Researcher: The binder covers a surface of β-strands on the LPS-assembly lipoprotein from a Rhodospirillaceae bacterium.

The target sequence is: MSSSRPAAPGRRAVLGQLGGLAAALALAACGYQPLYGTTSSDGGTGTGTDVVAEMASISVDVIAERRGQILRRLLTERLTPRGRPADPRWRLETQLAETTERIGITETDVATRANLALTATYRLIDLADGSIAFQATTATVTSFNILRDEYATEVSRQSARDAALEQVAEDISRRLAIHFRSQPSP

The starting design, a 68-residue minibinder, is: SSPEEDIARLRELRDMVLENGDKDAEKAFDALVFEIIKKGNPDANKAVVRISPEYHRKLREKAAAAHQ

Predicted structure:
Amino acid sequence: MSSSRPAAPGRRAVLGQLGGLAAALALAACGYQPLYGTTSSDGGTGTGTDVVAEMASISVDVIAERRGQILRRLLTERLTPRGRPADPRWRLETQLAETTERIGITETDVATRANLALTATYRLIDLADGSIAFQATTATVTSFNILRDEYATEVSRQSARDAALEQVAEDISRRLAIHFRSQPSP
Amino acid sequence: SSPEEDIARLRELRDMVLENGDKDAEKAFDALVFEIIKKGNPDANKAVVRISPEYHRKLREKAAAAHQ
């Protein structure tokens, strides 16, 4: 009953039992591979390591305005955490647009909240030939309170913008990872 | 082309994607959004930002339905 304790016939029997369960779990862990890679991949080739290397080869281009500078930093933290590539393979071009719309208008026409909508559109440029390897758009909406103090409202708006920029950076990073994982390329 | 023409075309591409699943229209939509925002016209950008959340929500719904 307690033969599966660390000792007796412990090394071989424990290995046998652990081997059986571990082998099943290890095979299940390999199943996290994307659907796209099952027929073209002999398991594991071009998985997480190749994706990380490809994303680390991205040069994040300058993005206009202060909110663009913030997004560029957030993207750099996610894509190239070990520093900018010395010899990039890809250039990421990003454009931002933002608008604010008031919501929660009472019967007295007083708005107490607003939505901040942020759209990011981006291109991944293959630096070898200048072609667009991938292009997409992401959008997010955050909200903030409209306060009687105009300065306090601006602080609240900036907080909503920062949250939206964080979400956009995460979305872009995830879409790029999916793009590189799904490349069937030669 | 004018901002009004760009937005009208963007709505046309949106409708082609959402009604027909037109993959070429989907690529054209994304390319046009990039060019509109790059031009920087405030009214056009406002229209894009209003269109984008609903468009992407519907795309996600269609993609989910296509898998089942």
């Amino acid at each position: 009953m307690s033969s599966s304790r660390p000792a007796a016939p412990g090394r071989r029997a424990v290995l046998g039992q652990l081997g059986g369960l571990a082998a099943a779990l290890a095979l299940a862990a390999c199943g996290y591979q994307p659907l796209y890679g099952t027929t073209s991949s002999d398991g594991g080739t071009g998985t997480g390591t190749d994706v990380v290397a490809e994303m680390a080869s991205i040069s994040v281009d300058v993005i206009a305005e202060r909110r663009g500078q913030i997004l560029r930093r957030l993207l750099t933290e996610r894509l190239t955490p070990r520093g900018r590539p010395a010899d990039p393979r890809w250039r990421l071009e990003t454009q931002l647009a933002e608008t604010t719309e008031r919501i929660g208008i009472t019967e007295t026409d007083v708005a107490t909240r607003a939505n901040l909508a942020l759209t990011a559109t981006y291109r991944l440029i293959d630096l070898a030939d200048g072609s667009i390897a991938f292009q997409a758009t992401t959008a997010t909406v955050t909200s903030f309170n409209i306060l009687r103090d105009e300065y306090a409202t601006e602080v609240s708006r900036q907080s909503a913008r920062d949250a939206a920029l964080e979400q956009v950076a995460e979305d872009i990073s995830r879409r790029l990872a999916i793009h590189f994982r799904s490349q069937p390329s030669p | 082309s004018s901002p009004e023409e760009d937005i009208a075309r963007l709505r046309e591409l949106r409708d082609m994607v959402l009604e027909n699943g037109d993959k070429d229209a989907e690529k054209a939509f994304d390319a046009l959004v990039f060019e509109i925002i790059k031009k920087g016209n405030p009214d056009a950008n406002k229209a894009v930002v209003r269109i984008s959340p609903e468009y992407h929500r519907k795309l996600r719904e269609k993609a989910a339905a296509a898998h089942q």

How do they meet?

Modeller: The binder's second and third helices lie across the strands, between target residues 93 and 141, so any lower number here belongs to the binder. The structures and effects on binding are a model's predictions, presumably reasonable but not measured.

Researcher: Lys46, on helix 3, only grazes the target's Thr99. Characterise the binding outcome of Lys46Glu.

Modeller: Predicted binding is unchanged. Glutamate also just brushes Thr99, probably too peripheral a contact for the charge reversal to matter. We keep the starting design.

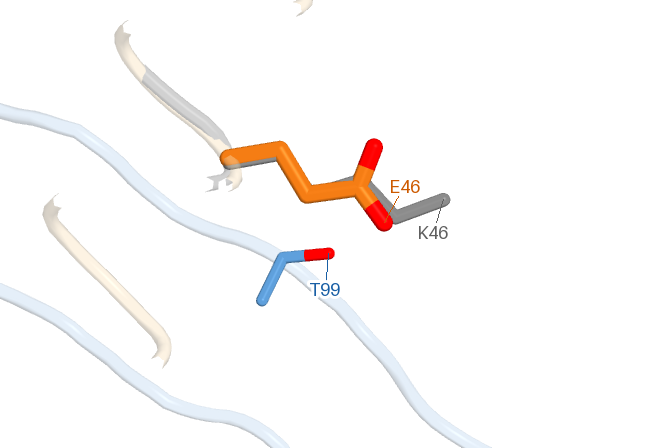
Lys46Glu beside target Thr99, with the old side chain gray, the new one orange and target residues blue. Throughout, dashed lines are the polar contacts of just the one model drawn; a bond that most other predictions lack is treated as absent in the text.

Researcher: On helix 2, Val33 rests on target Thr121, and Phe34 spreads over Glu93, Gln95, Thr121, Tyr122 and Arg123. Is the Val33Met and Phe34Leu mutant worth pursuing?

Modeller: No, it is predicted to bind far worse, and we drop it. It has no reliable placement on the target, so its contacts can't be read. Losing the broad ring or crowding in a longer methionine could each be responsible.

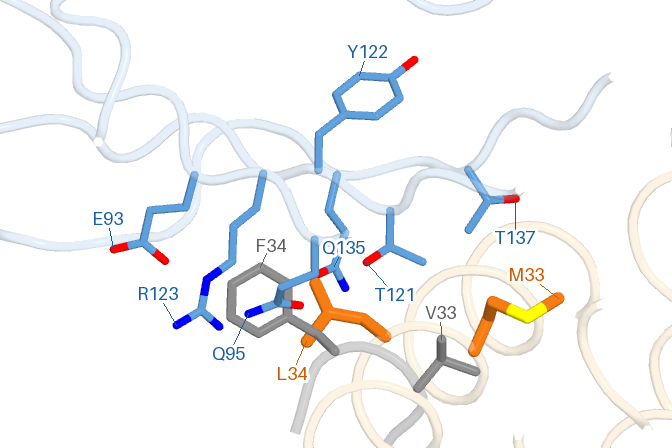
Val33Met and Phe34Leu, with target Glu93, Gln95, Thr121, Tyr122 and Arg123.

Researcher: His56, on helix 3, lies against target Thr137. Which binds more tightly, His56Leu or the starting design?

Modeller: The mutant, by a large predicted margin, making it the best design so far. Leucine covers Thr137, Thr138 and Ala139. Elsewhere, Asp30 gains packing against Gln135 and Ile37 loses Thr121. A nonpolar side chain probably suits this patch of small, methyl-bearing residues better than histidine, whose polar ring is costly to bury.

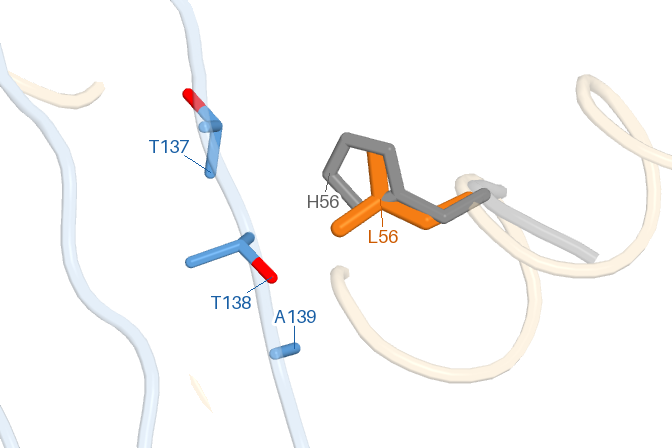
His56Leu with target Thr137, Thr138 and Ala139.

Researcher: On the same helix, Ser52 touches target Thr119, and Pro53 sits against Ala139 and Val141. What would you anticipate from Ser52Thr with Pro53Val?

Modeller: An improvement in predicted binding, so both join Leu56 in the best design so far. Thr52 hydrogen-bonds to Thr119 and packs against it and Thr137, while Val53 touches only Val141. Threonine's extra methyl may help, as may restoring the backbone NH that proline lacks, but this mutant can't divide the credit.

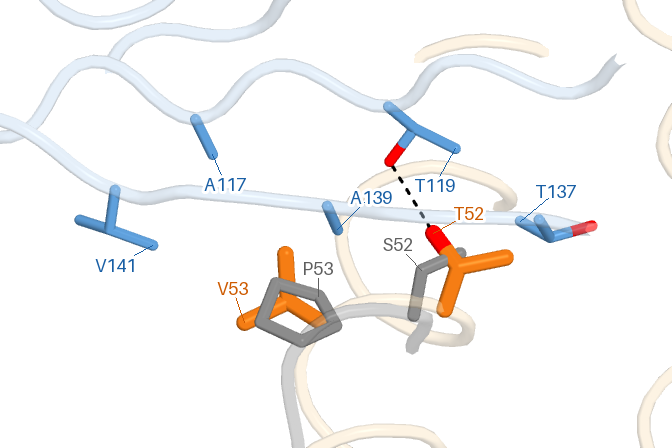
Ser52Thr and Pro53Val, with target Thr119, Thr137, Ala139 and Val141.

Researcher: Ala31, on helix 2, skims target Gln135, as Lys46 does Thr99. Characterise the outcome of Ala31His with Lys46Gln.

Modeller: Modelled binding is unchanged, and neither is kept. His31 hydrogen-bonds to Arg123, and Gln46 stays at the fringe of Thr99. An exposed hydrogen bond may gain little because water already satisfies both partners.

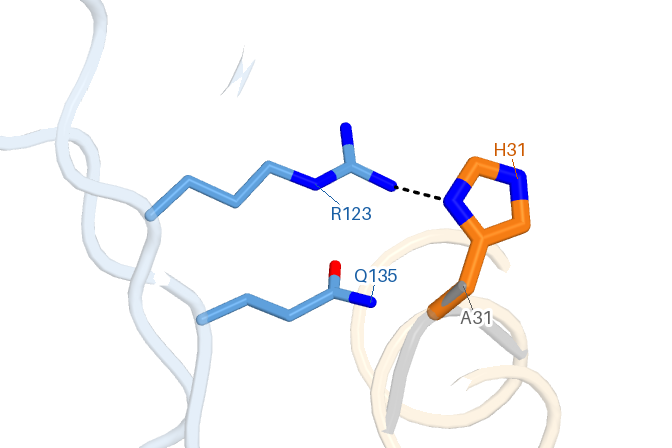
Ala31His with target Arg123 and Gln135.

Researcher: Asp30, on helix 2, hydrogen-bonds to target Thr137 and lies against Gln135 and Ala136. Val49, on helix 3, covers Ala97, Glu98, Thr99 and Ala117. Is Asp30Asn with Val49Ile worth pursuing?

Modeller: Not for binding, which is predicted to stay about the same. Both new residues keep their predecessors' contacts, including the hydrogen bond. That suggests position 30 needs no charge and position 49 has room for another carbon. Asp30 and Val49 remain.

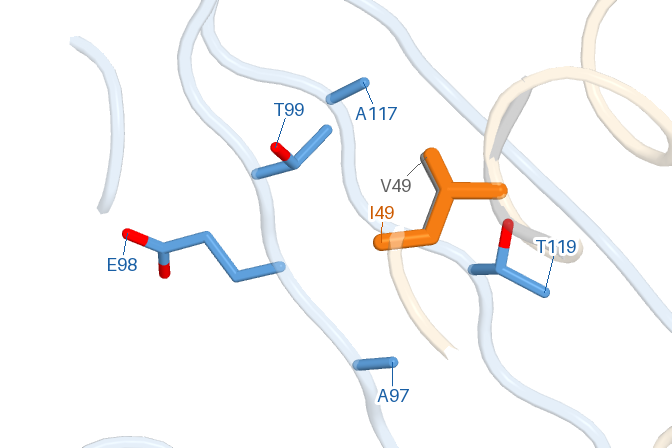
Val49Ile with target Ala97, Glu98, Thr99 and Ala117, the old binder overlaid on the new pose.

Researcher: Phe34 now spans target Glu93 to Gln95 and Thr121 to Arg123. A turn along, Ile37 lies on Gln95, Leu96 and Ala97. Which binds more tightly, Phe34Ile with Ile37Val or the best design so far?

Modeller: The best design so far, by a wide predicted margin, so it stands. Ile34 reaches only Gln95, Thr121 and Arg123, and Val37 loses Leu96. Shrinking both neighbours likely leaves helix 2 poorly seated on the strands.

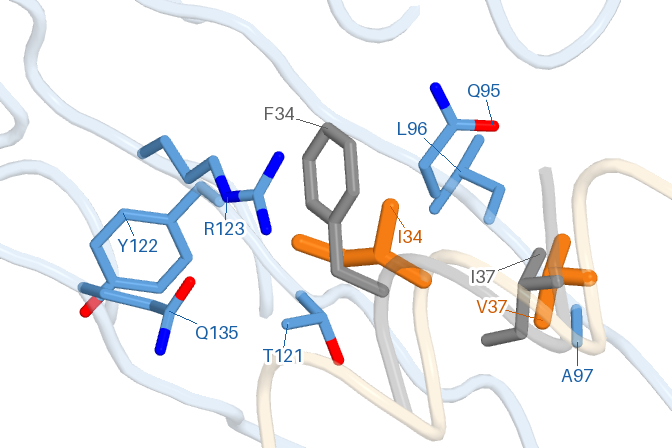
Phe34Ile and Ile37Val, with target Gln95, Leu96, Ala97, Thr121, Tyr122 and Arg123.

Researcher: Lys38, on helix 2, leans on target Gln95, near the similarly positive Arg123. What would you expect from Lys38Arg together with Lys46Gln, at the edge by Thr99?

Modeller: Essentially no predicted change, so neither is carried forward. Arg38 keeps Gln95 without the close approach to Arg123, Gln46 still grazes Thr99, and Asp30 loses its packing on Gln135. Any repulsion relieved was perhaps weak.

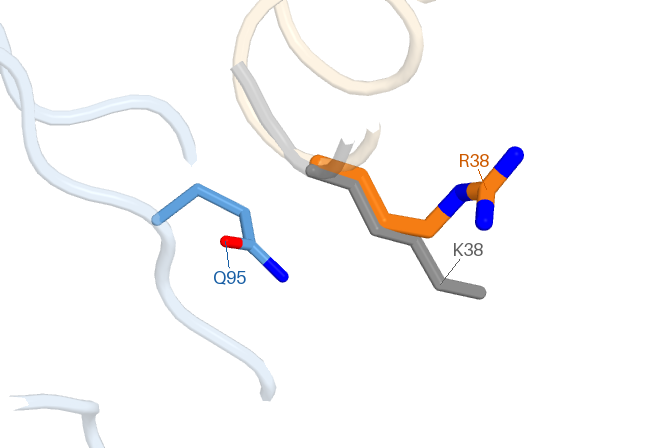
Lys38Arg with target Gln95.

Researcher: Characterise the outcome of Phe34Ile alone, replacing the ring that bridges the target's Glu93 and Arg123 strands.

Modeller: Predicted binding is impaired, and Phe34 stays. Isoleucine holds only Thr121 and Arg123, losing Tyr122 and the Glu93 to Gln95 stretch. A compact branched side chain apparently can't span what a flat ring does. The earlier double mutant fares worse still, suggesting that Ile37Val adds a cost, at least alongside Ile34.

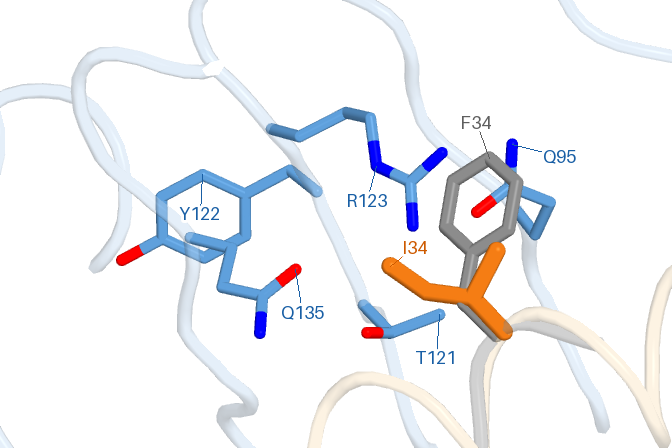
Phe34Ile with target Gln95, Thr121, Tyr122 and Arg123, the old binder overlaid on the new pose.

Researcher: Back to Lys38, against target Gln95 and near Arg123. Is Lys38His worth pursuing?

Modeller: Not for binding; the prediction is about level, so lysine remains. His38 packs against Gln95 and makes a hydrogen bond with it involving the backbone. Ile37 regains Thr121, while Asp30 loses its packing on Gln135. Lysine, arginine and histidine all touch Gln95, which may be all this position needs.

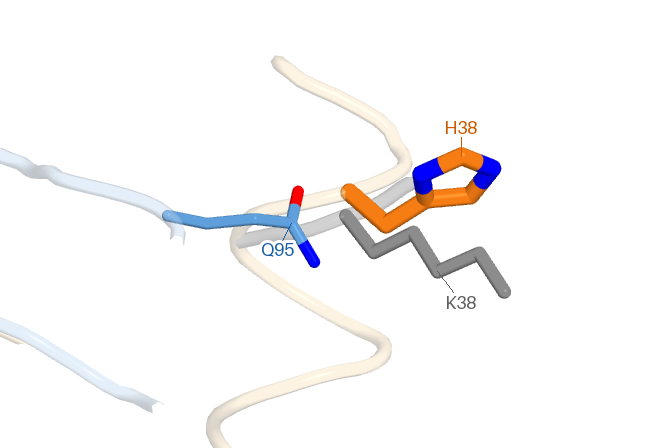
Lys38His with target Gln95.

Researcher: Asp30 hydrogen-bonds to target Thr137, and Val49 nestles among Ala97, Glu98, Thr99 and Ala117. How does Asp30Tyr with Val49Trp compare with the best design so far?

Modeller: The best design so far is predicted to bind much more tightly, and we keep it. Tyr30 packs along Gln135 to Thr137 but lacks the hydrogen bond. Trp49 leaves the Ala97 strand, touching Ala117 and Val141 and hydrogen-bonding to the Thr140 backbone. Thr52 loses Thr119 and Val53 loses Val141, though Val33 and Ile37 gain contacts. The added bulk seems to shift the binder, but neither substitution can be blamed alone.

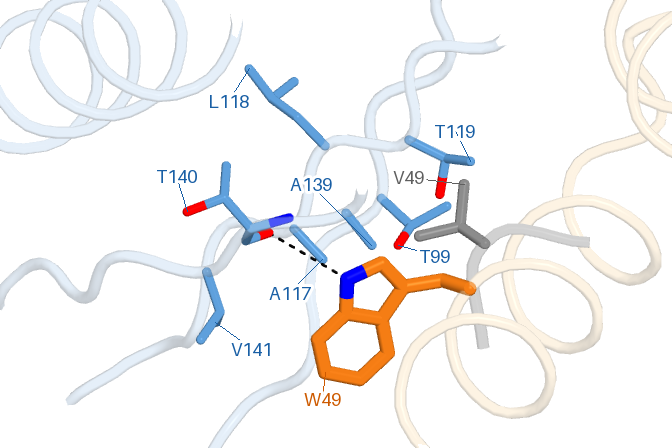
Val49Trp with target Thr99, Ala117, Thr119, Thr140 and Val141.

Researcher: Ala31 makes only glancing contact with target Gln135. What would you anticipate from Ala31Asp?

Modeller: Essentially no change in computed binding, so alanine stays. Asp31 forms a salt bridge with Arg123, and Lys38 no longer sits close to that arginine. Since the binder's Glu35 already pairs with Arg123, another exposed partner may add little.

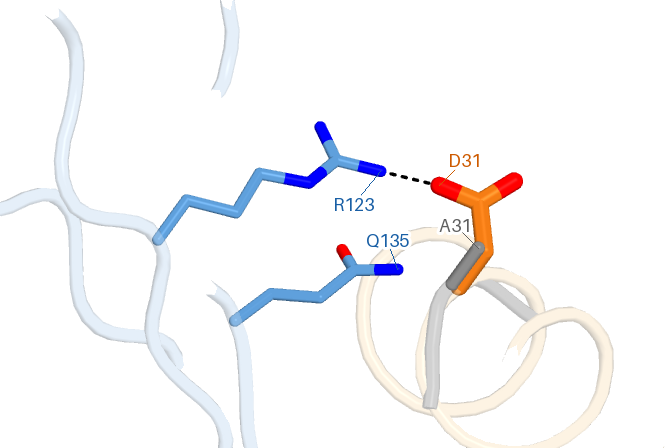
Ala31Asp with target Arg123 and Gln135.

Researcher: Thr52 hydrogen-bonds to target Thr119 and packs against it and Thr137. Characterise the outcome of Thr52Ser combined with Ala31His, beside Gln135.

Modeller: Predicted binding is unchanged, and neither is adopted. Ser52 keeps the hydrogen bond but loses the packing, and His31 again bonds to Arg123. The methyl therefore looks dispensable. That hints that Pro53Val drives the earlier gain, although His31 could be masking a loss.

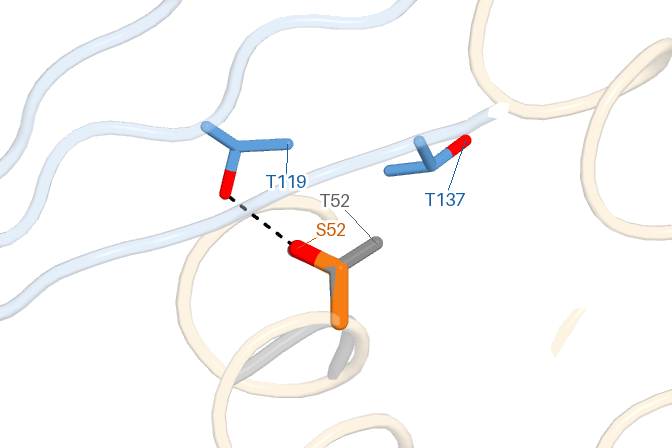
Thr52Ser with target Thr119 and Thr137.

Researcher: Leu56 covers target Thr137, Thr138 and Ala139. Is Leu56Phe worth pursuing?

Modeller: Not for binding, which is expected to be much the same, so leucine stays. Phenylalanine covers the same patch, while Thr52 loses Thr137 and Lys38 is no longer near Arg123. With both outdoing histidine, nonpolar character seems more important here than exact shape.

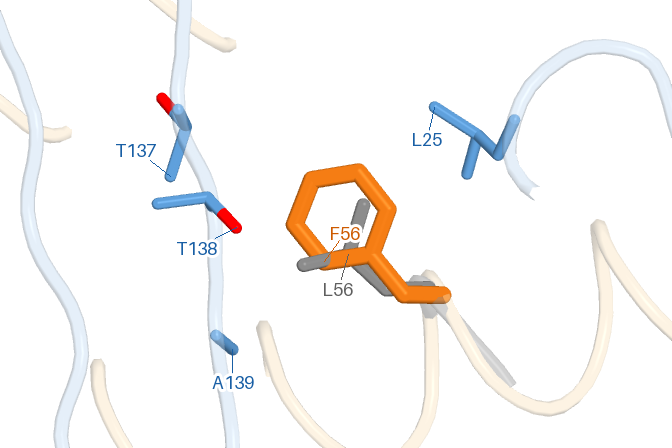
Leu56Phe with target Thr137, Thr138 and Ala139, the old binder overlaid on the new pose.

Researcher: Phe34 lies across target Glu93 to Gln95 and Thr121 to Arg123. Which binds more tightly, Phe34Tyr or the best design so far?

Modeller: Neither; they look equivalent in the prediction, and Phe34 is retained. Tyrosine preserves the whole footprint and adds a hydrogen bond to Gln95. Given the decline with isoleucine, the ring probably does the work.

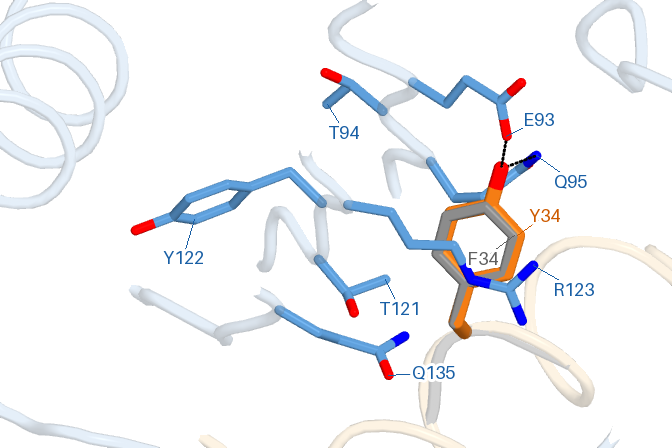
Phe34Tyr with target Glu93, Thr94, Gln95, Thr121, Tyr122 and Arg123, the old binder overlaid on the new pose.

Researcher: Which design is best overall?

Modeller: The one carrying Ser52Thr, Pro53Val and His56Leu. Its modelled interface is confident, and it is predicted to bind far better than the starting design.

Its sequence is: SSPEEDIARLRELRDMVLENGDKDAEKAFDALVFEIIKKGNPDANKAVVRITVEYLRKLREKAAAAHQ

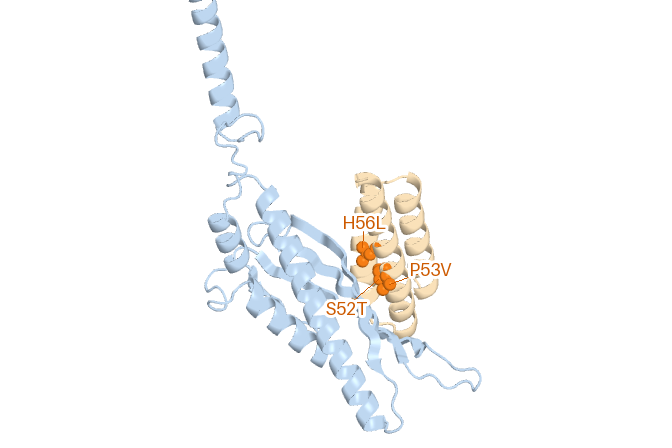
The final complex, with the target pale blue, the binder pale orange and the side chains that differ from the start as orange spheres.

Researcher: What does this target want from a binder?

Modeller: The predictions favor nonpolar coverage of its strands. On helix 2, that means phenylalanine or tyrosine at 34, bridging the target's Gln95 and Arg123 strands, with Ile37 alongside. On helix 3, it means leucine or phenylalanine at 56, over Thr137 to Ala139, and valine or isoleucine at 49. They also favor Val53 against Val141, accompanied by threonine or serine at 52 to hydrogen-bond with Thr119. Aspartate or asparagine suits position 30, bonding to Thr137.

The salt bridges from Glu35 to Arg123 and Arg50 to Glu101 persist, but their worth is untested. New polar contacts from 31 and 38, and charge changes at 46, bring no predicted gain. The predictions argue against histidine at 56, losing the ring at 34, especially with a shorter residue at 37, and placing bulky aromatics at 30 and 49 together.